# Fitting a nanobody to the antitoxin HigA

How does a binder cover greasy side chains without stranding the charged ones beside them? This site on HigA, an antitoxin from Acaryochloris, sets aromatic rings among glutamates on a surface of helices and loops. Burying a ring is generally favorable, but burying a charge is costly unless it finds a partner.

Target sequence: MRMHDPAHPGEILQEFYMEPYGLSARDFAKRLGVSHSTVARVVSQQTAVSADMALRLEKAVGLSAETWLGMQKNRDLWLASQADTHEEIEAIDFDQLAIAG

Starting nanobody: EVQLVESGGGVVQPGGSLRLSCAASGFIFSEYPVYWYRQAAGIERELIASINADGKPPYVKSVKGRFTISRDNSENTMYLQMNSLRAEDTGLYYCAKNDQPNYVVSSSSSDPDLYWGQGTLVTVSS

Predicted complex (target, then binder):
Amino acid sequence: MRMHDPAHPGEILQEFYMEPYGLSARDFAKRLGVSHSTVARVVSQQTAVSADMALRLEKAVGLSAETWLGMQKNRDLWLASQADTHEEIEAIDFDQLAIAG
Amino acid sequence: EVQLVESGGGVVQPGGSLRLSCAASGFIFSEYPVYWYRQAAGIERELIASINADGKPPYVKSVKGRFTISRDNSENTMYLQMNSLRAEDTGLYYCAKNDQPNYVVSSSSSDPDLYWGQGTLVTVSS
């Protein structure tokens, strides 16, 4: 079972780590050592969290890089599944192929 | 030692309500942010809400307006009031705390920096 409508990591960053502490995208970017636009695009969910960004976030806020990338993976899979479930693709029967060979 | 014990899970119909509790011990509860996560079968835990000593508690969009997190520092207990429950809310609900105190943004590595309870099961079905 796939997670339903999972939060984008930008939503988590904005709602849990920035807004409650009054940190703007500029303030947060300065702390992360990245551009303001980089943080703004992640927070607005226009871009994915990269591995490099995940490592920076791990240092800054304490959630592991794996956790940040996992949130991105879950969001990407859910969105893709809403667009197309690829029902036309049949499962490969490897047991039948081995018997035929 | 740090202990977090969830309770209050159960079976409810869609549209119903449940109130979860997280009893905490082994640390100065009032100084730490505490979190609710949930986990549907076969997937990773999802952060859904948190509460610190100050400020407005944040929520993910999927539960905002339906769930309310609260804490009672005199009882070392955090709560999650869940209203208007839906089938997709079914899962194991965990409370968690960070290794670091409330107003220090943690620089700890990965999963061992969060302490977890055992979870309480919420099932929303007709």

Every structure and outcome here is a computed prediction, untested by experiment. Numbering runs sequentially along each chain and follows no antibody scheme. Each round mutates the best nanobody so far, called the reference, within its binding loops (CDR1, CDR2 and CDR3). The first reference is the starting design, which cannot be placed reliably on HigA.

## Round 1: p.Lys56Asn, p.Ser106Met, p.Ser110Val

What do these mutations do to binding?

Result: They weaken predicted binding. CDR2 loses a positive charge, and two CDR3 serines turn hydrophobic. Neither design has a dependable pose, so contacts cannot explain the loss.

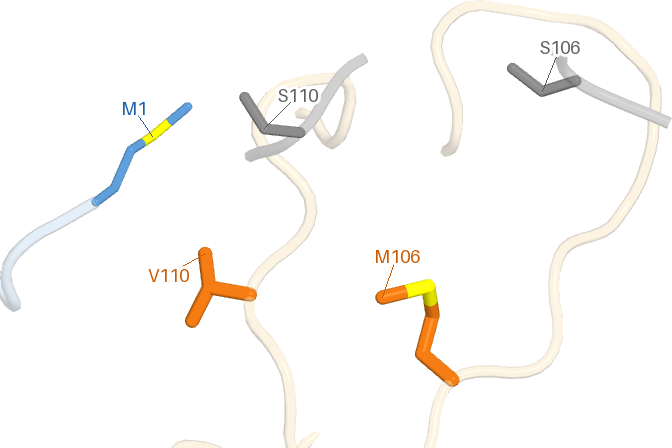
Binder p.Ser106Met and p.Ser110Val near target Met1, with the old binder overlaid on the new pose; old side chains are gray, new ones orange and target residues blue. In every panel, a dashed line is a polar contact in that particular model; some don't hold up in repeat predictions, and the text doesn't count them.

## Round 2: p.Ser109Asp, p.Ser110Thr

Set against the reference, does this variant bind more strongly?

Result: No, the reference is predicted to be stronger. CDR3 gains a carboxylate and a branched side chain, but its placement on HigA stays unresolved.

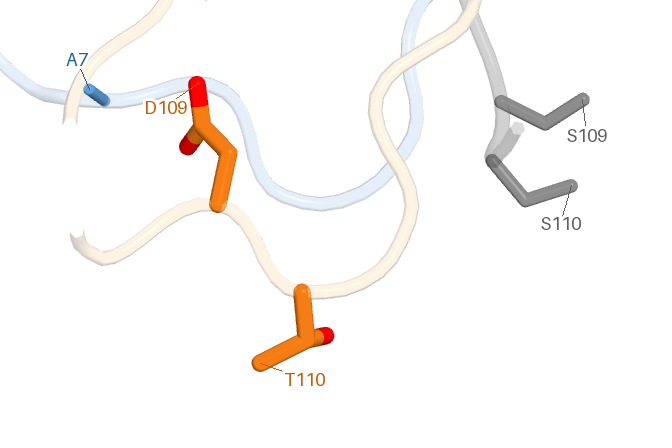
Binder p.Ser109Asp and p.Ser110Thr near target Ala7, old binder overlaid.

## Round 3: p.Tyr59His, p.Ser107Arg

If this variant were made, would it lose grip on the target?

Result: Yes, its grip is expected to loosen. CDR2 takes a smaller ring and CDR3 a long cation, with no trustworthy contacts to implicate either.

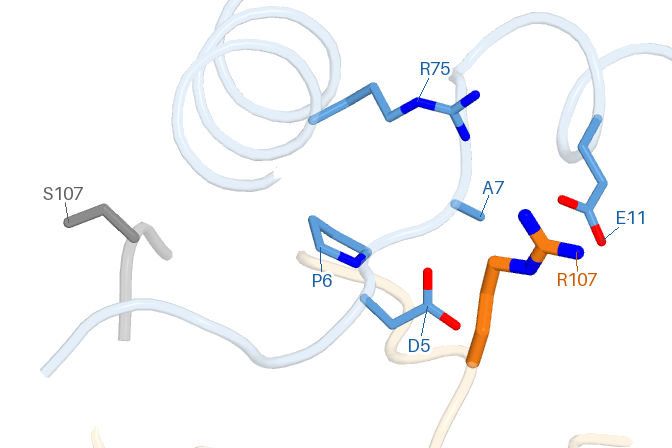
Binder p.Ser107Arg with target Asp5, Glu11 and Arg75, old binder overlaid.

## Round 4: p.Pro58His

Keep or toss this mutation, binding-wise?

Result: Toss; modelled binding worsens. A compact, rigid CDR2 proline becomes a larger polar ring. Bulk may be unwelcome here, though the pose is too uncertain to confirm it.

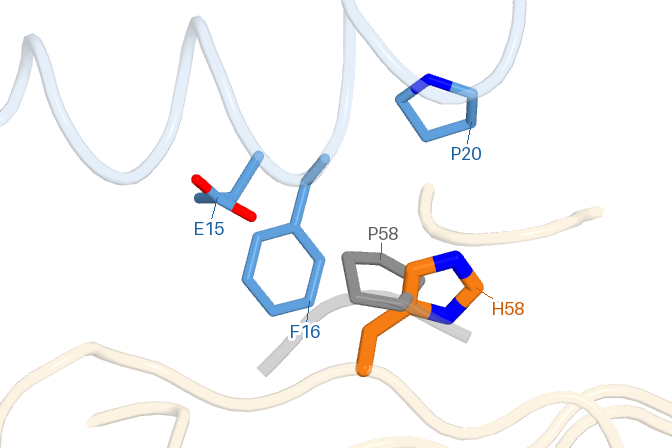
Binder p.Pro58His with target Glu15, Phe16 and Pro20.

## Round 5: p.Lys56Gln, p.Tyr59Thr, p.Ser109Phe

What does this trio do to binding?

Result: It weakens computed binding. CDR2 gives up a charge and a ring, while CDR3 gains a ring. No reliable pose emerges, and the starting design remains the reference.

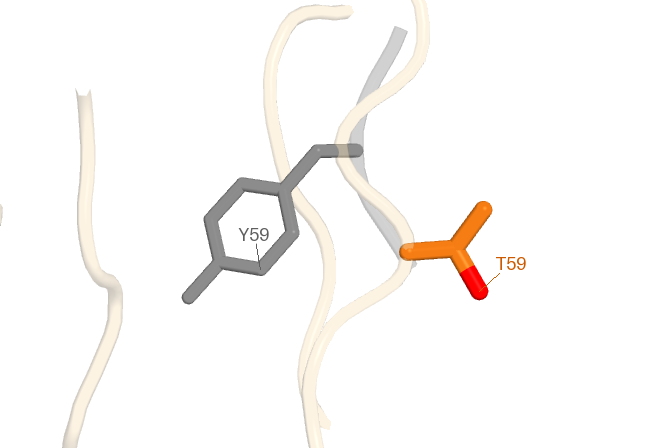
Binder p.Tyr59Thr, old binder overlaid, with no target residue close enough to draw.

## Round 6: p.Gln100Arg

Which binds more strongly, this variant or the reference?

Result: The variant is predicted to be stronger and becomes the reference. The nanobody now has a credible pose, yet Arg100 in CDR3 makes no lasting contact with HigA. Replacing a neutral amide with a cation may help indirectly, through loop shape or long-range electrostatics.

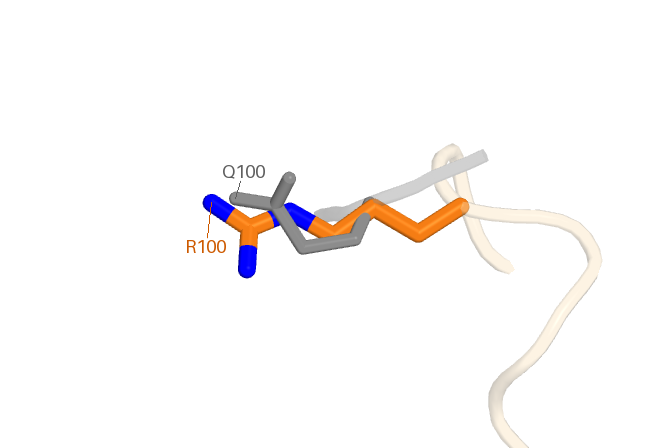
Binder p.Gln100Arg, with no target residue in drawing range.

## Round 7: p.Tyr59Phe, p.Val104Ala, p.Ser106Asp

Would a nanobody with these mutations lose grip?

Result: Yes, its predicted grip loosens greatly. In the reference, Val104 rests against target Phe16, Tyr59 grazes target Glu11 and Phe16, and Ser106 brushes target Leu63. The variant has no reliable pose. Trimming the valine or putting a charge beside leucine could be responsible, as could losing the tyrosine hydroxyl.

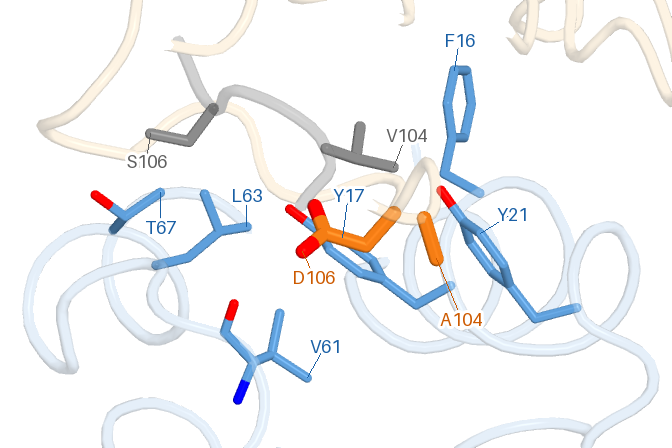
Binder p.Val104Ala and p.Ser106Asp laid onto the reference pose, with target Phe16, Tyr17, Tyr21 and Leu63.

## Round 8: p.Tyr59Thr, p.Ser110Arg

Is this pair one to keep or toss?

Result: Toss; predicted binding worsens sharply, and the pose becomes uncertain. Threonine removes the ring that skims target Glu11 and Phe16, while arginine adds bulk and charge where Ser110 has no regular partner. Either could do the damage.

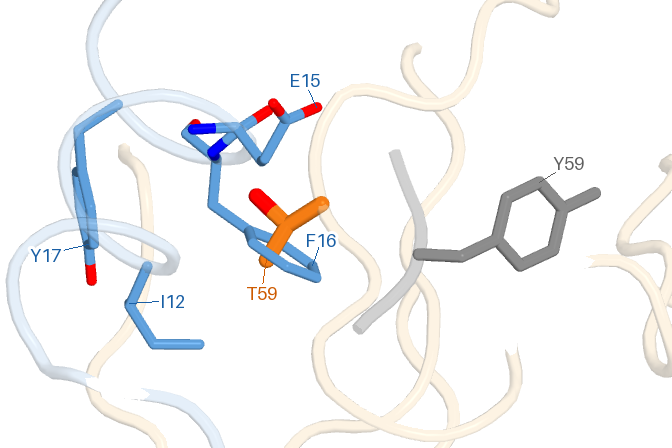
Binder p.Tyr59Thr laid onto the reference pose, with target Ile12, Glu15, Phe16 and Tyr17.

## Round 9: p.Pro58Leu, p.Tyr103Phe, p.Val104Leu

What do these hydrophobic replacements do to binding?

Result: They greatly weaken modelled binding, leaving no dependable pose. In the reference, Pro58 sits against target Glu15 and Phe16, Val104 meets that same ring, and Tyr103 just reaches target Val61. Two larger leucines may crowd target Phe16, although the lost hydroxyl could also matter.

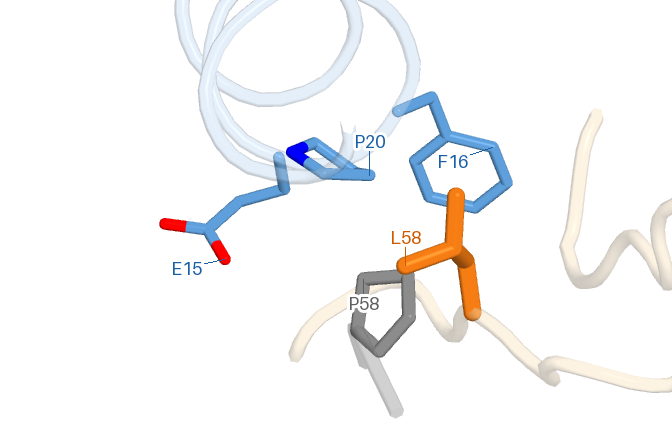
Binder p.Pro58Leu with target Glu15, Phe16 and Pro20.

## Round 10: p.Pro58Ala, p.Pro112Ser

Ranked side by side, which binds better, this variant or the reference?

Result: The variant is predicted to be far stronger, and both mutations carry forward. Pro58 packs against target Glu15 and Phe16; Ala58 keeps the ring contact, and binder Lys56 now settles against target Pro20. In CDR3, Ser112 grazes target Gly62, where proline has no steady partner. A smaller side chain or freer backbone may let the loops seat better, but neither mutation can claim the credit alone.

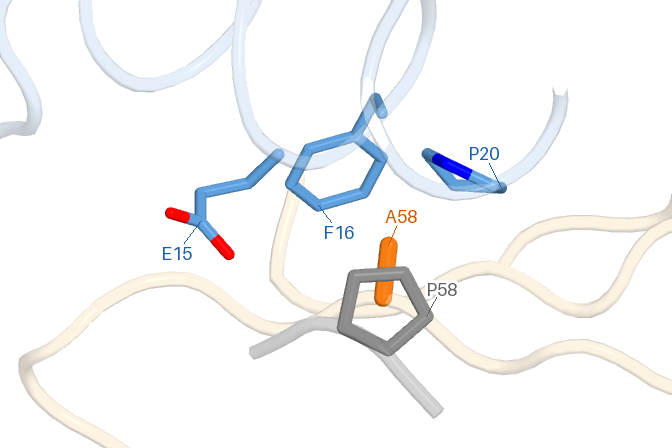
Binder p.Pro58Ala with target Glu15, Phe16 and Pro20.

## Round 11: p.Pro33Gly, p.Arg100Lys

If made, would this variant lose grip?

Result: No, its expected grip stays about the same, and the reference stands. Glycine gives up Pro33's faint contact with target Tyr21, while binder Ser110 gains a backbone-to-backbone hydrogen bond with target Gly62. Lys100, like arginine, has no steady contact, suggesting that either cation may serve.

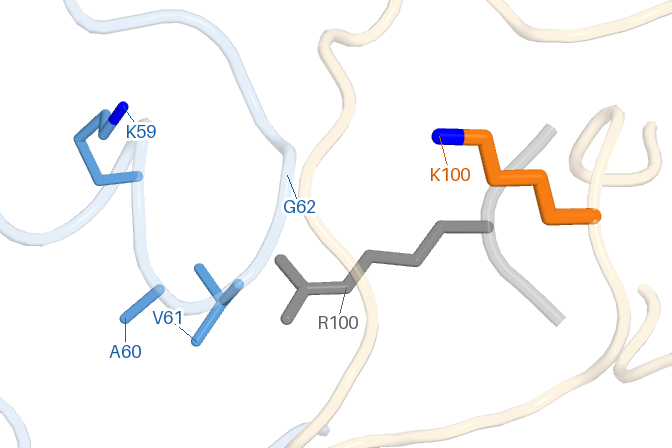
Binder p.Arg100Lys with target Lys59, Ala60, Val61 and Gly62.

## Round 12: p.Ile28Thr, p.Pro57Thr, p.Ser107Arg

Binding-wise, keep or toss these mutations?

Result: Toss; computed binding worsens, and the pose shifts. Binder position 28 still lacks a steady partner, and position 57 still skims target Pro20. Unlike serine, Arg107 lightly touches target Lys59, Ala60 and Gly62. Bringing two positive charges together may hurt, but the arginine is not tested alone.

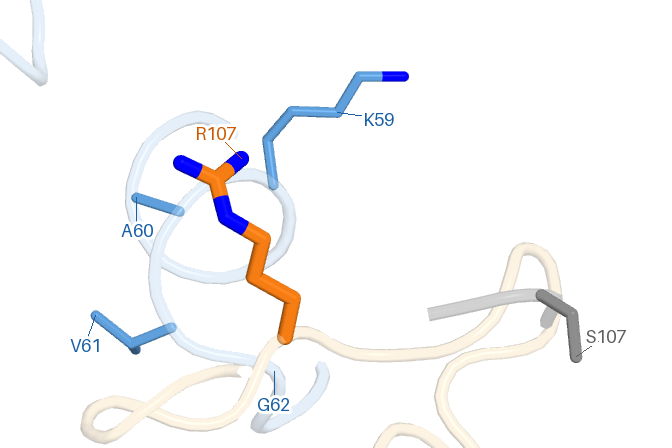
Binder p.Ser107Arg with target Lys59 through Gly62, old binder overlaid.

## Round 13: p.Tyr35Trp

What does a larger CDR1 ring do to binding?

Result: Nothing notable; predicted binding holds steady. Tyr35 only brushes target Tyr17, whereas tryptophan lies against target Phe16 and Tyr17. Binder Val104 also gains packing with target Tyr17 and Tyr21, and Val105 with target Ala60. The extra contact brings no clear benefit, and tyrosine stays.

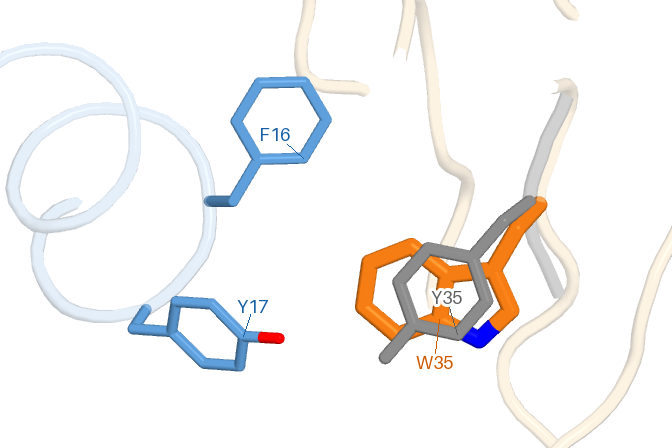
Binder p.Tyr35Trp with target Phe16 and Tyr17.

## Round 14: p.Ser112Tyr

Which holds HigA more strongly, this variant or the reference?

Result: Neither; their predictions look equivalent, so serine stays. Tyrosine turns a glancing contact with target Gly62 into packing against target Glu58 and Gly62. This position appears to tolerate bulk without rewarding it.

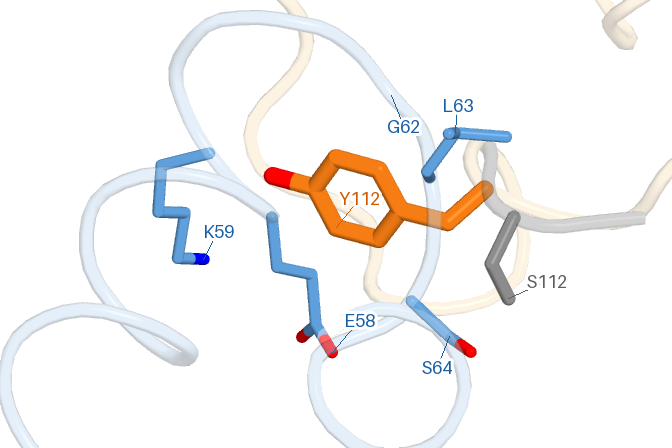
Binder p.Ser112Tyr with target Glu58, Gly62 and their neighbors.

## Round 15: p.Lys56Met, p.Asp111Arg, p.Ser112Thr

Would these mutations loosen the nanobody's grip?

Result: No, the modelled grip is about the same, and none carries forward. Met56 rests on target Pro20 as lysine does, suggesting that this contact needs the chain more than the charge. Position 111 grazes target Gly62 with either charge. Thr112 extends serine's light touch into packing against target Gly62, Leu63 and Ser64.

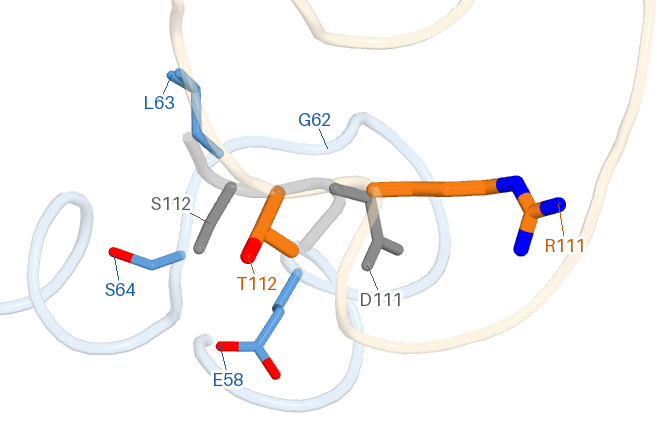
Binder p.Ser112Thr and p.Asp111Arg with target Glu58, Gly62, Leu63 and Ser64.

## Round 16: p.Ser50Pro, p.Tyr59Met, p.Asn102Asp

Keep or toss this combination?

Result: Toss; predicted binding is far worse, with no reliable pose. In the reference, Ser50 lies against target Phe16, Tyr59 skims target Glu11, Glu15 and Phe16, and Asn102 has no steady partner. Proline lacks a backbone NH and may distort the strand facing that ring, though the other mutations could contribute.

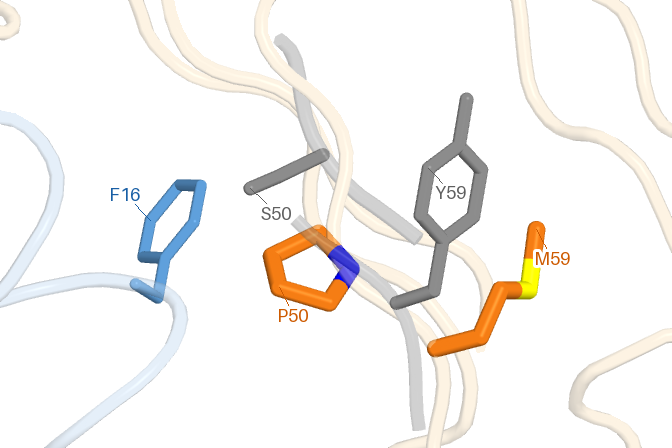
Binder p.Tyr59Met and p.Ser50Pro with target Phe16.

## Round 17: p.Phe29Leu, p.Ser110Gly, p.Asp111Gly

What do these smaller residues do to binding?

Result: They strengthen predicted binding, and all join the reference. Beforehand, Ser110 lacks a steady contact and Asp111 grazes target Gly62; now both glycines brush target Ser64. Neither residue at CDR1 position 29 engages HigA consistently. Such faint contacts explain little, but a more pliable CDR3 or the loss of a negative charge may help.

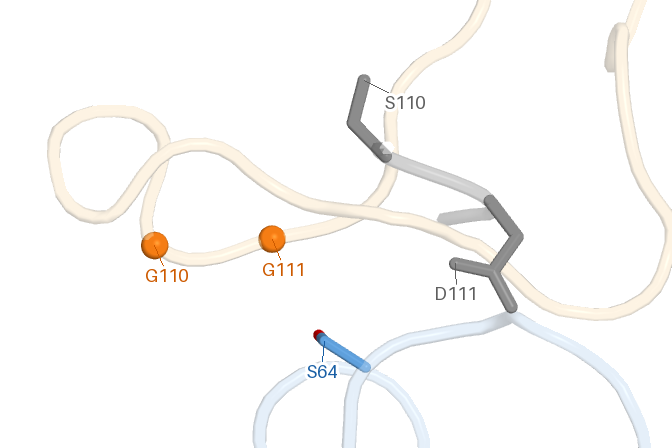
Binder p.Asp111Gly and p.Ser110Gly near target Ser64, old binder overlaid.

## Round 18: p.Tyr35Gln, p.Tyr59Arg

Between this variant and the reference, which binds more strongly?

Result: Neither; computed binding is about equal, and the reference stands. Gln35 replaces a light touch on target Tyr17 with a hydrogen bond. Arg59 keeps tyrosine's slight contacts with target Glu15 and Phe16, loses the one with Glu11, and shows no salt bridge. The new hydrogen bond may simply replace one to water.

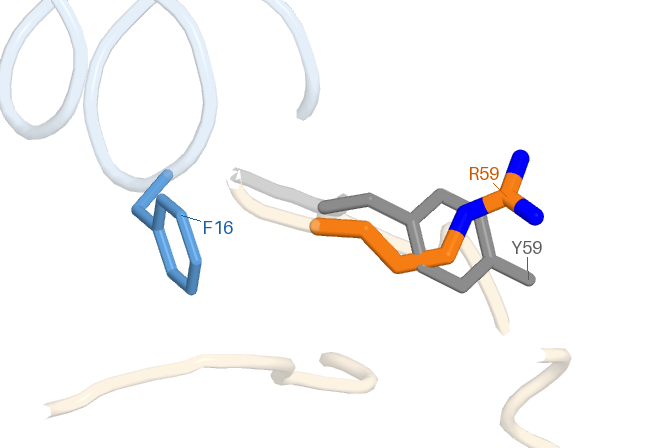
Binder p.Tyr59Arg with target Phe16.

## Which design comes out ahead?

The round 17 design is best overall, with a confident modelled interface and far better predicted binding than the start. It carries p.Phe29Leu, p.Pro58Ala, p.Gln100Arg, p.Ser110Gly, p.Asp111Gly and p.Pro112Ser.

Final sequence: EVQLVESGGGVVQPGGSLRLSCAASGFILSEYPVYWYRQAAGIERELIASINADGKPAYVKSVKGRFTISRDNSENTMYLQMNSLRAEDTGLYYCAKNDRPNYVVSSSSGGSDLYWGQGTLVTVSS

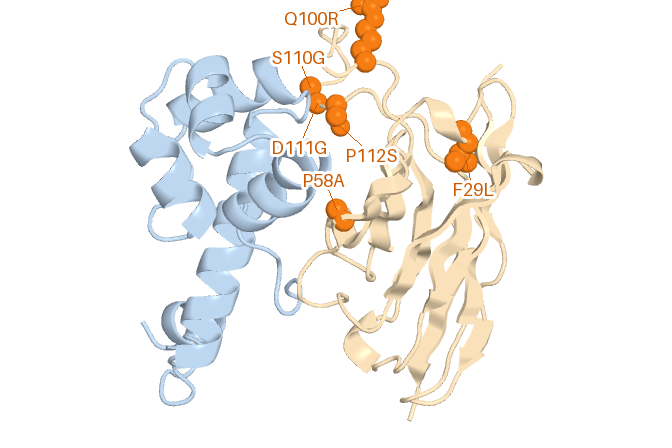
The whole final complex, with the target pale blue, the binder pale orange and side chains that differ from the start as orange spheres.

## What does HigA want from a binder?

The predictions favor small or aliphatic side chains around target Phe16, supplied by binder Leu47, Ser50, Ala58 and Val60. Nearby, binder Asn52 hydrogen-bonds to the backbone of target Pro20 and lies against target Tyr21, while a long chain at binder position 56 covers that proline.

Unchanged framework residues carry much of the modelled interface. Binder Ile43, Glu46 and Glu88 pack along the target's first four residues. Complementary charges address the polar surface: binder Glu44 forms a salt bridge with target Lys73 and a hydrogen bond with target Asn74, and binder Lys64 pairs with target Glu15. Binder Lys61 adds a backbone hydrogen bond to target Glu11.

In CDR3, the predictions favor a cation at position 100 and, on the evidence of combined mutations, glycines at 110 and 111 and no proline at 112. They disfavor bulk at 58, along with combinations that put proline at 50, resize Val104 or put arginine at 107. Larger rings at 35 and 112 add contact without improving predicted binding.